# Side-chain chemistry at the interface between a helical minibinder and CheD

The site considered here asks a binder to reconcile two kinds of chemistry. Glycine-rich stretches present polar backbone with little side-chain cover, while neighboring loops carry methionines and aromatic rings, and basic residues lie nearby. The target is the probable chemoreceptor glutamine deamidase CheD from Novibacillus thermophilus, possibly a single domain of it, and the binder is a 91-residue design with three helices. All structures here are models, and all effects on binding are predicted from those modelled interfaces rather than measured.

Target sequence: MMAEWKTAQAPDSLKTLGLGSCVAVIINDPLVKVAAMAHVMLPYSKMDKSSSVKKGKYADTAIPAMVDALCRLGGRKSRYVASLVGGAQMFHYTPGPHLLSIGERNVDACLSTLHTCGVPVVFQETGGRRGRTVEFFCEDGSVSIKTVNEGVKV

Starting binder sequence: SERERIRRAEERFRRRARRILRRSINRYRNRSPNASNESRETMLRLILSQILELRDILRRFPTRSEEAEVFLQELDELEFQVEYDLRLVRQ

Structure prediction before any mutation:
């Protein structure tokens, strides 16, 4: 449910709510005006011992599935670009000097997988400490980001 | 001692984390009857994100107290409830 990915075409938009440490990964073809969006919760599928095979939940499974889905909608991979939103650190604690937060690890996994797939990142609004809601508009490729007023900082 | 310092740091983190999480849950419960579906989904997804981050942090402490293990179990139960509510809101 929360780990789903979805597609749209102009004039529609894609929206996902409540991005804390999760990352919205958006891939679009600006010429044919199709897009996909995933709400990535965890960086790699092998890290989840529950064996849940919800492709949208993990960076390593969501991004290839989105690329395939866009091709079926008439996109061409050579035109795809990506946008990333989210990956916040909501709790003020770092376990060690060399350990990344789960939000940072989600962002890194998305960047690495996009690179492997050959999809360049053209917009990135990641990190920070605040939750976000994002909407992507297929018609012009614009990204609307709203900071969620939640009072989570201590 | 180093061991005592780490134990106190874990306990302080756990207490602060409970306070923050309880505030988020209370906001959701106190606003649910009249809140828009977008507002409800946003609150639930942020709670879920908090659960994932808390679980990751607690598992990275060098040693975990029994109280931390109980808290991890509470996070699992809360996650189930949050996912159930998300399914209803998104119908």
């Amino acid at each position: 449910m929360m780990a789903e990915w979805k597609t749209a075409q102009a004039p529609d938009s894609l929206k996902t709510l409540g991005l804390g440490s999760c990352v919205a990964v958006i891939i679009n073809d600006p010429l044919v005006k199709v897009a996909a969006m995933a709400h990535v919760m965890l960086p790699y599928s092998k890290m989840d011992k529950s064996s849940s095979v919800k492709k949208g939940k993990y960076a390593d499974t969501a991004i290839p599935a989105m690329v395939d889905a866009l091709c079926r909608l008439g996109g061409r991979k050579s035109r795809y670009v990506a946008s990333l939103v989210g990956g916040a650190q909501m709790f003020h604690y770092t376990p060690g000097p060399h350990l990344l937060s789960i939000g940072e690890r989600n962002v890194d996994a998305c960047l690495s997988t996009l690179h492997t797939c050959g999809v360049p990142v053209v917009f990135q609004e990641t990190g920070g400490r605040r939750g976000r809601t994002v909407e992507f508009f297929c018609e012009d490729g614009s990204v609307s980001i709203k900071t969620v007023n939640e009072g989570v900082k201590v | 001692s180093e061991r005592e310092r780490i134990r106190r740091a874990e306990e302080r983190f756990r207490r602060r984390a409970r306070r923050i999480l309880r505030r988020s849950i209370n906001r959701y419960r106190n606003r649910s009857p009249n809140a828009s579906n977008e507002s409800r989904e946003t609150m639930l997804r942020l709670i879920l994100s908090q659960i994932l981050e808390l679980r990751d942090i607690l598992r990275r402490f060098p040693t975990r107290s029994e109280e931390a293990e109980v808290f991890l179990q509470e996070l699992d139960e809360l996650e189930f409830q949050v996912e159930y509510d998300l399914r209803l809101v998104r119908q």

The binder's second helix makes most of the starting contacts, running from the target's Lys15 and Leu17, past Met41, to the loop bearing Met90, Phe91 and Tyr93. The first helix also reaches that loop. At each step, a script makes one or more substitutions in the baseline, the best design so far, and the variant is compared with it.

## The target's strand and the binder's flanking helices

Carrying R45K, the binder is predicted to bind far worse than the baseline. Arg45, in the binder's second helix, lies against the target's Leu17, Gly18 and His39 and hydrogen-bonds to the histidine. Lysine keeps the charge but lacks the flat guanidinium group, so charge alone seems insufficient here. The variant has no reliable modelled pose from which to learn more, and Arg45 stays.

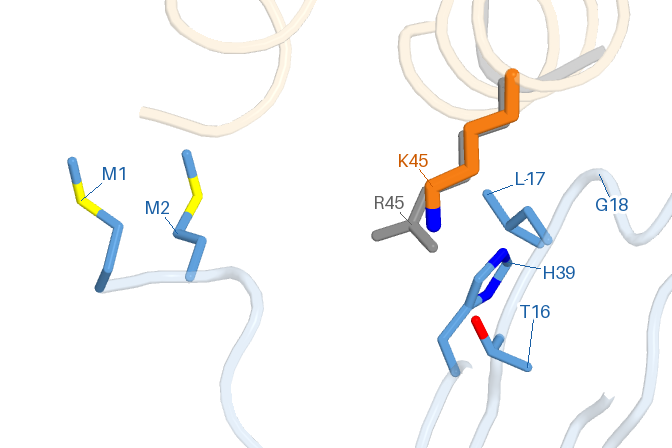
R45K beside the target's Leu17, Gly18 and His39, with the old side chain in gray, the new one in orange and target residues in blue. Each close-up shows one of several predicted models, with close polar atoms joined by dashes; the description keeps to bonds found in a majority of the models.

With R23V in the first helix, predicted binding falls below the baseline. The binder's Arg23 only grazes the target's Lys153, and the valine variant cannot be placed with confidence. So faint a contact does not explain the loss, although β-branched valine is generally a poorer helix former than arginine. The substitution is dropped.

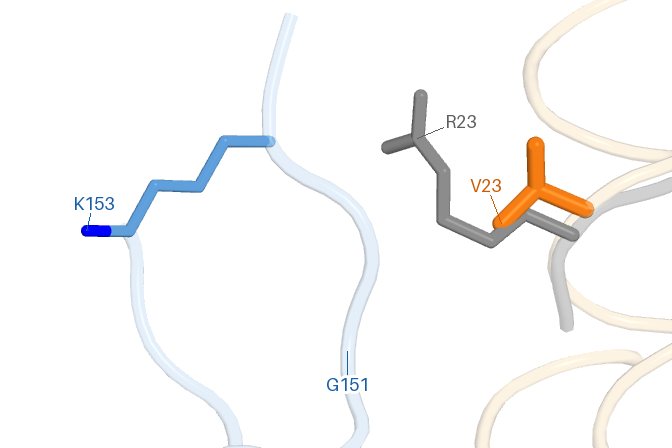
R23V near the target's Gly151 and Lys153.

R90Q is predicted to leave affinity about where it is in the baseline. Near the end of the binder's third helix, Arg90 brushes the target's Met1, and glutamine brushes Met1 and Met2. Elsewhere, the binder's Ser49 comes to rest against the target's Gly20. The charge at this peripheral position appears dispensable, but the baseline is unchanged.

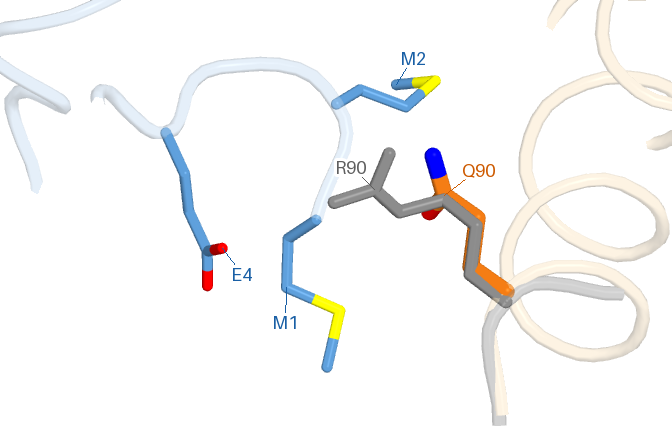
R90Q near the target's Met1, Met2 and Glu4.

The L46Y form of the binder is expected to grip the target less tightly. Leu46, in the second helix, sits against the target's Gly18, Val148 and Glu150. A rigid phenol ring may fit poorly in a space suited to a branched aliphatic group, though the tyrosine variant yields no dependable pose to confirm this. Leucine is retained.

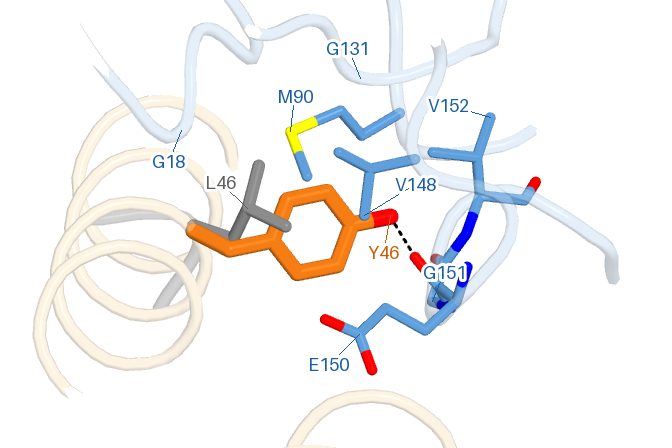
L46Y among the target's Gly18, Met90, Val148 and Glu150.

Carrying V70A, the binder is predicted to bind better than the baseline. Neither valine nor alanine at this third-helix position makes a lasting contact with CheD, so the interface offers no direct explanation. Alanine's strong helical preference may steady the binder's own fold. V70A enters the baseline.

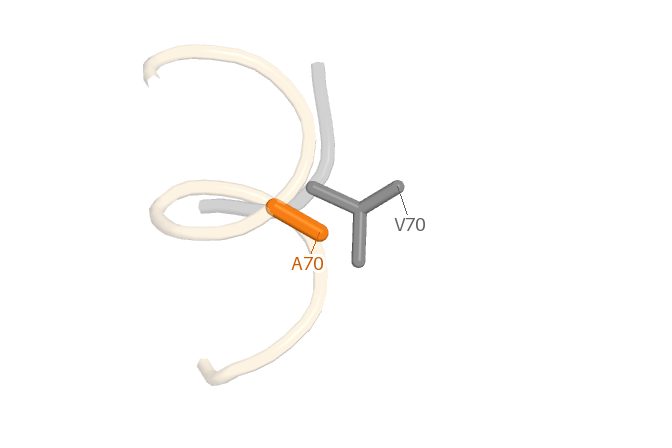
V70A, with no target residue close enough to be drawn.

With L86I, also in the third helix, computed binding goes down. The binder's Leu86 touches the target's Met2 in the starting design but has no persistent partner in the present baseline, and isoleucine only skims Met2. These contacts say little, and the cost may instead come from placing a β-branch in a helix. Leu86 remains.

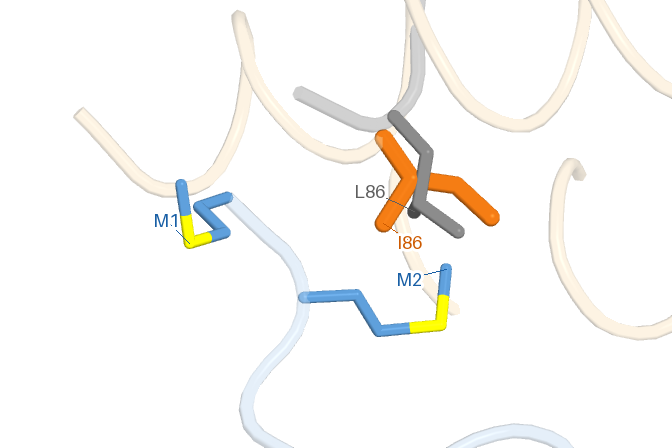
L86I near the target's Met1 and Met2.

E38I is predicted to reduce affinity relative to the baseline. Early in the binder's second helix, Glu38 forms a salt bridge with the target's Lys15 while leaning on Leu17. Isoleucine keeps the Leu17 contact but cannot pair with the lysine. The lost charge pair is the likely cost, and glutamate is kept.

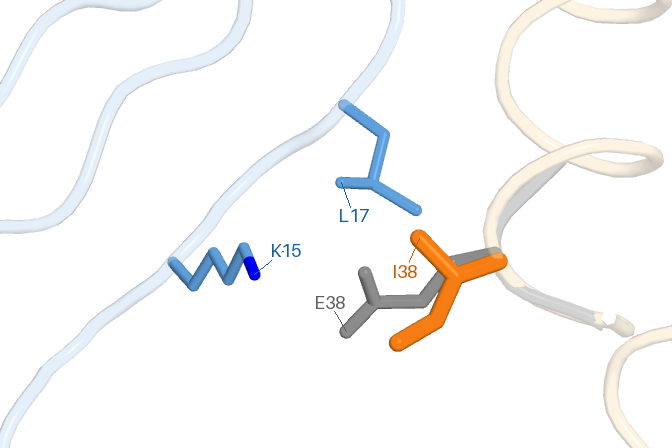
E38I beside the target's Lys15 and Leu17.

The R45S form is predicted to hold the target more tightly than the baseline does. The binder's Arg45 here rests on the target's Gly18 and His39 and hydrogen-bonds to the latter. Serine gives up His39, stays against Gly18 and hydrogen-bonds to the backbone of Leu17, while the binder's Ser49 loses its bond to the backbone of the target's Ser21. A short hydroxyl side chain plausibly suits this exposed stretch of main chain. Taken with R45K, the result suggests that serine and arginine each find polar partners that lysine cannot use as well. R45S is carried forward.

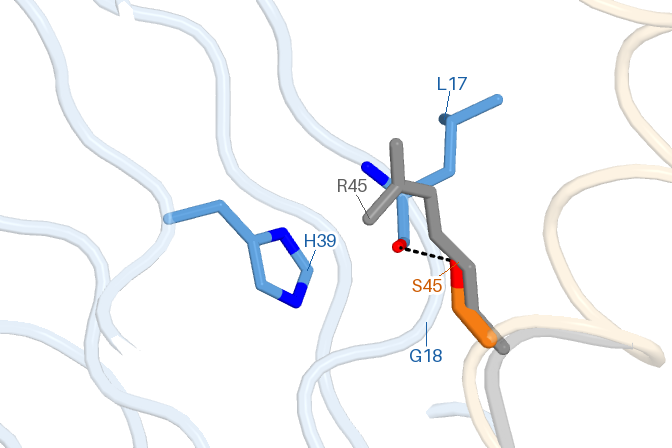
R45S beside the target's Leu17, Gly18 and His39.

Carrying R23V on this updated baseline, the binder is again predicted to bind worse. This time neither arginine nor valine keeps any regular contact with the target. The same result in two backgrounds hints at an effect within the binder's first helix, and Arg23 is left in place.

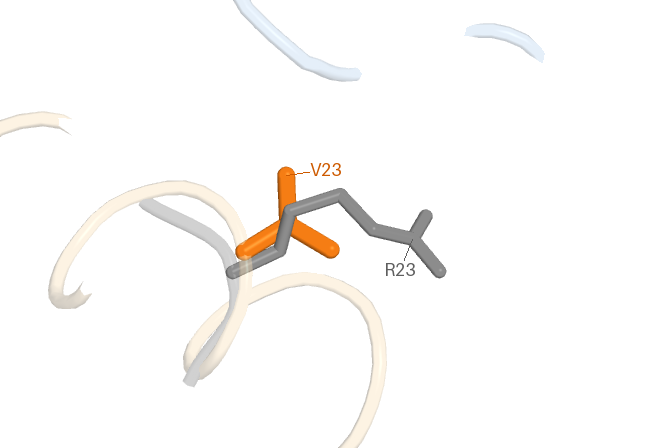
R23V, with no target residue near enough to be shown.

## The middle of the second helix

With Q50S, predicted binding is essentially level with the baseline. The binder's Gln50 lies against the target's Met90 and Phe91 and hydrogen-bonds to the backbone of Gly151, whereas serine keeps only Phe91. Meanwhile, the binder's Ser45 gains a hydrogen bond to the backbone of the target's Gly18, and Ser49 bonds to the target's Ser21, including its backbone. These gains may offset the losses. Gln50 stays in the baseline.

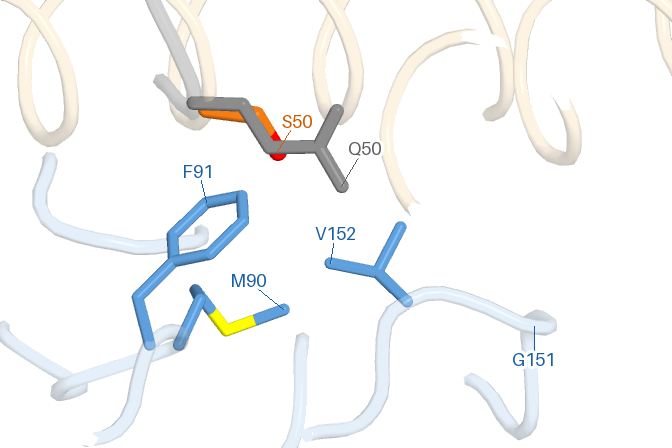
Q50S beside the target's Met90, Phe91 and Gly151.

L46M/L54E is predicted to reduce affinity sharply. The binder's Leu46 contacts the target's Gly18, Val148 and Val152; methionine keeps Gly18 and Val148 and spreads to Gly20, Met90, Gly131 and Gly151. Glu54 stays against the target's Phe91, as Leu54 does, but sets a carboxylate beside the nonpolar ring.

Elsewhere, the binder's Arg16 reaches the target's Phe91, Arg23 bonds to the backbone of Lys153 and Met43 meets Glu150, while Gln50 loses Met90 and Phe91. Broader contact therefore need not mean a better predicted fit. The loss cannot be assigned to either substitution alone, and both are discarded.

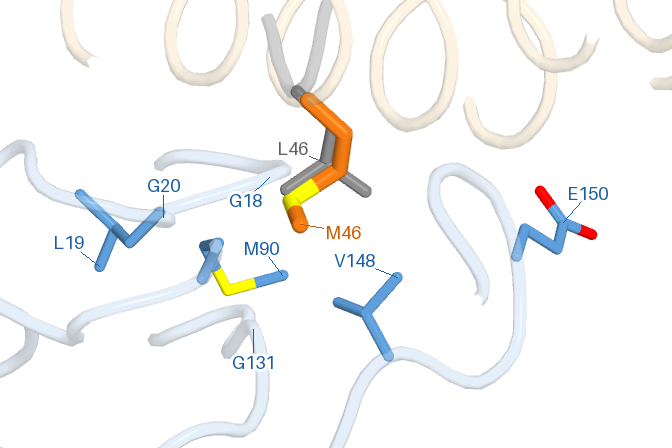
L46M among the target's Gly18, Gly20, Met90, Gly131 and Val148.

The M43Q/S45R form is expected to grip CheD less tightly than the baseline. At binder position 43, methionine and glutamine alike make only glancing contact with the target's Glu150. Arg45 recovers its packing against Leu17, Gly18 and His39 and its hydrogen bond to His39, at the expense of serine's bond to the Leu17 backbone. The outcome agrees with the earlier preference for serine, although M43Q may contribute. Neither is kept.

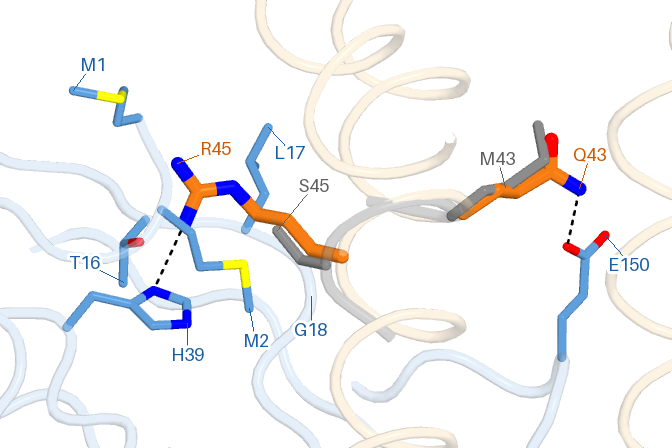
M43Q/S45R with the target's Leu17, Gly18, His39 and Glu150.

Carrying L54M, the binder is predicted to bind far worse than the baseline. Methionine still touches the target's Phe91, and the binder's Leu46 gains Met90, but Gln50 loses Met90 and Phe91, and Glu53 loses the target's Gln89. Gln50 also withdraws in the variant containing L54E, which suggests that leucine's branched shape helps seat the helix against this loop. Hydrophobicity alone seems inadequate, and Leu54 is retained.

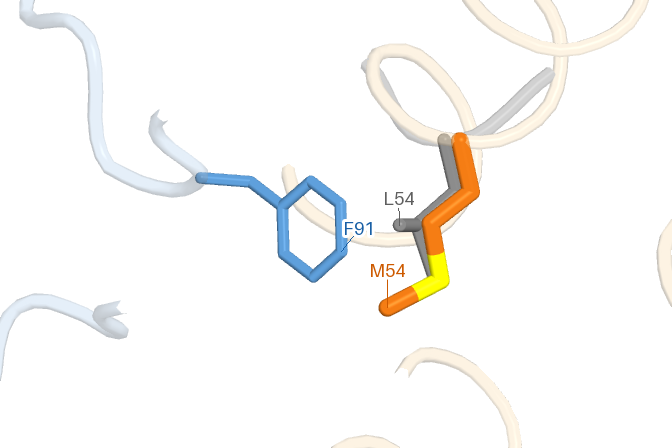
L54M beside the target's Phe91.

With L46K, computed binding drops steeply. Lysine would bring a charge into the largely nonpolar space where the binder's Leu46 meets the target's Gly18, Val148 and Val152, but the variant has no trustworthy pose. Every variant replacing Leu46 has fared worse, consistent with a need for a compact nonpolar group. The baseline stands.

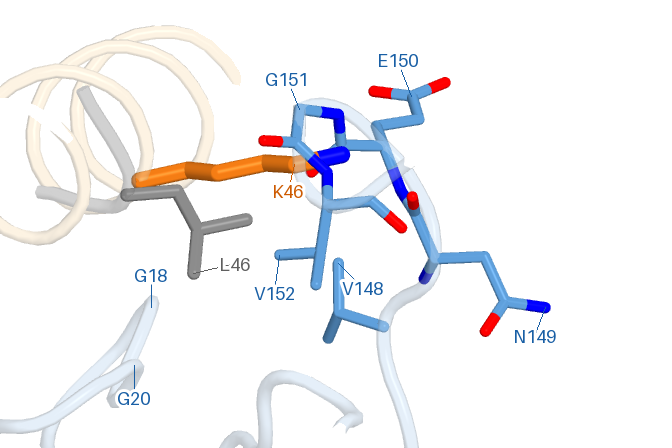
L46K, laid onto the earlier design's pose, near the target's Gly18, Val148 and Val152.

T42R is predicted to weaken affinity greatly. Thr42, one helical turn before the binder's Leu46, nestles against the target's Val148. Arginine loses that contact and makes only fleeting approaches to Leu17, Gly18 and Thr133. The long, charged side chain probably cannot occupy the space that threonine fills, so threonine stays.

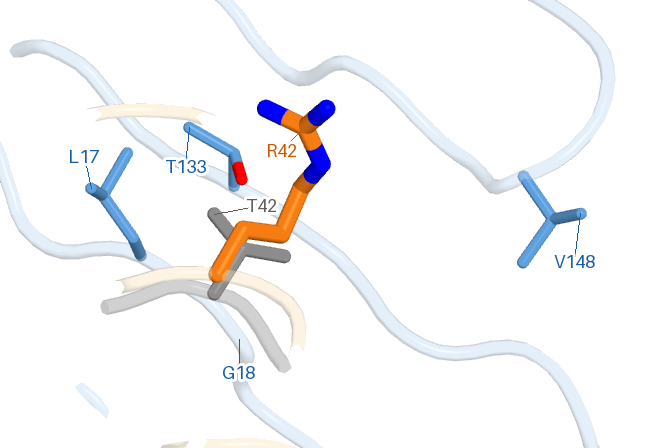
T42R among the target's Leu17, Gly18, Thr133 and Val148.

## The target's aromatic loop

The E53K/F61W form is predicted to hold the target far less tightly than the baseline. The binder's Glu53 lies against the target's Gln89, Met90, Phe91 and Ile102 and hydrogen-bonds to the backbone of Met90 and Phe91. Phe61, in the loop after the second helix, rests on the target's Tyr93. Lysine cannot accept hydrogen bonds as a carboxylate does, and tryptophan demands more room than phenylalanine. Either could be responsible, and no convincing pose emerges for the variant. Both are set aside.

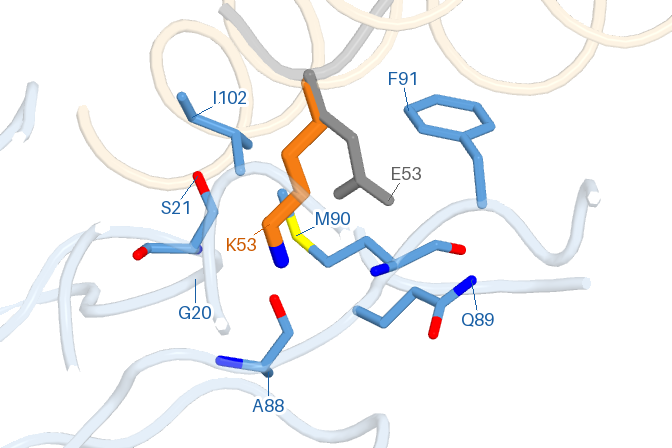
E53K, laid onto the earlier design's pose, near the target's Gln89, Met90, Phe91 and Ile102.

Carrying F61I/E77H, the binder is predicted to bind better than the baseline. Isoleucine preserves the contact that the binder's Phe61 makes with the target's Tyr93, while position 77, in the third helix, has no stable target contact as either glutamate or histidine. The binder's Phe13 now also reaches the target's His92, and Ile57 reaches Phe91. A smaller residue at 61 may let the binder settle closer around the loop, but its effect cannot be separated from that of E77H. Both are carried forward.

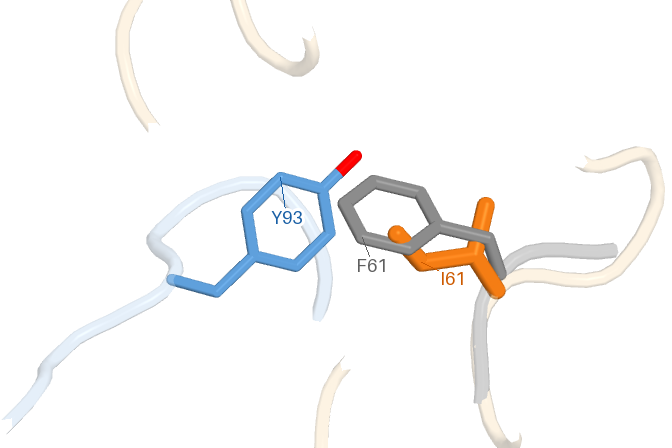
F61I beside the target's Tyr93.

## The interface as a whole

The best design combines R45S, F61I, V70A and E77H. Its modelled interface is a confident one, and it is predicted to bind far better than the starting design.

Final binder sequence: SERERIRRAEERFRRRARRILRRSINRYRNRSPNASNESRETMLSLILSQILELRDILRRIPTRSEEAEAFLQELDHLEFQVEYDLRLVRQ

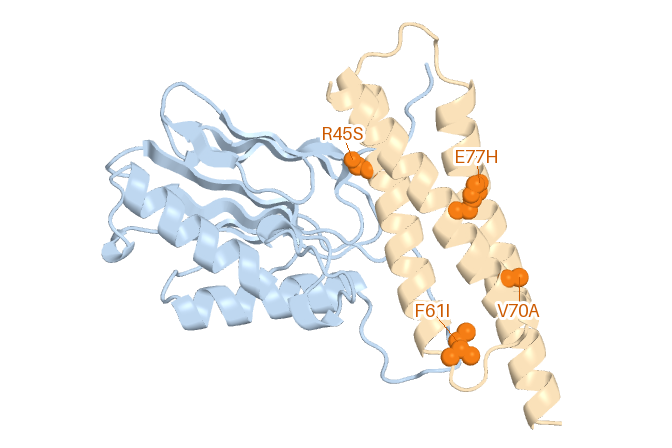
The final complex, with the target in pale blue, the binder in pale orange and the side chains that differ from the start as orange spheres.

Along the target's strand and around Val148, the predictions favor an acid at binder position 38 to pair with Lys15, threonine at 42 and leucine at 46. They favor serine at 45, close against Gly18. In the final model, Ser45 no longer shows its hydrogen bond to Leu17, so close fit may matter more than that particular bond, while the binder's Ser49 bonds to the backbone of Gly20.

Around the target's Phe91 and Tyr93, the predictions favor nonpolar cover from the binder's Phe13, Ile20, Leu54, Ile57 and Ile61, with Glu53 engaging the loop's backbone. The binder's Leu48 and Leu52 cover the target's Met41, and Asp56 pairs with the target's Arg105. Of these binder positions, only 54 is varied by itself, so the others rest mainly on modelled contacts. Position 50 tolerates serine, and position 90 tolerates glutamine.

The predictions disfavor lysine at 45, a long charged residue at 42, tyrosine or lysine at 46, loss of the acid at 38, even the conservative change to methionine at 54, and the pairing of Lys53 with Trp61. Away from the main contacts, they favor arginine over valine at 23, alanine over valine at 70 and leucine over isoleucine at 86, which suggests avoiding β-branched residues at these supporting helical positions.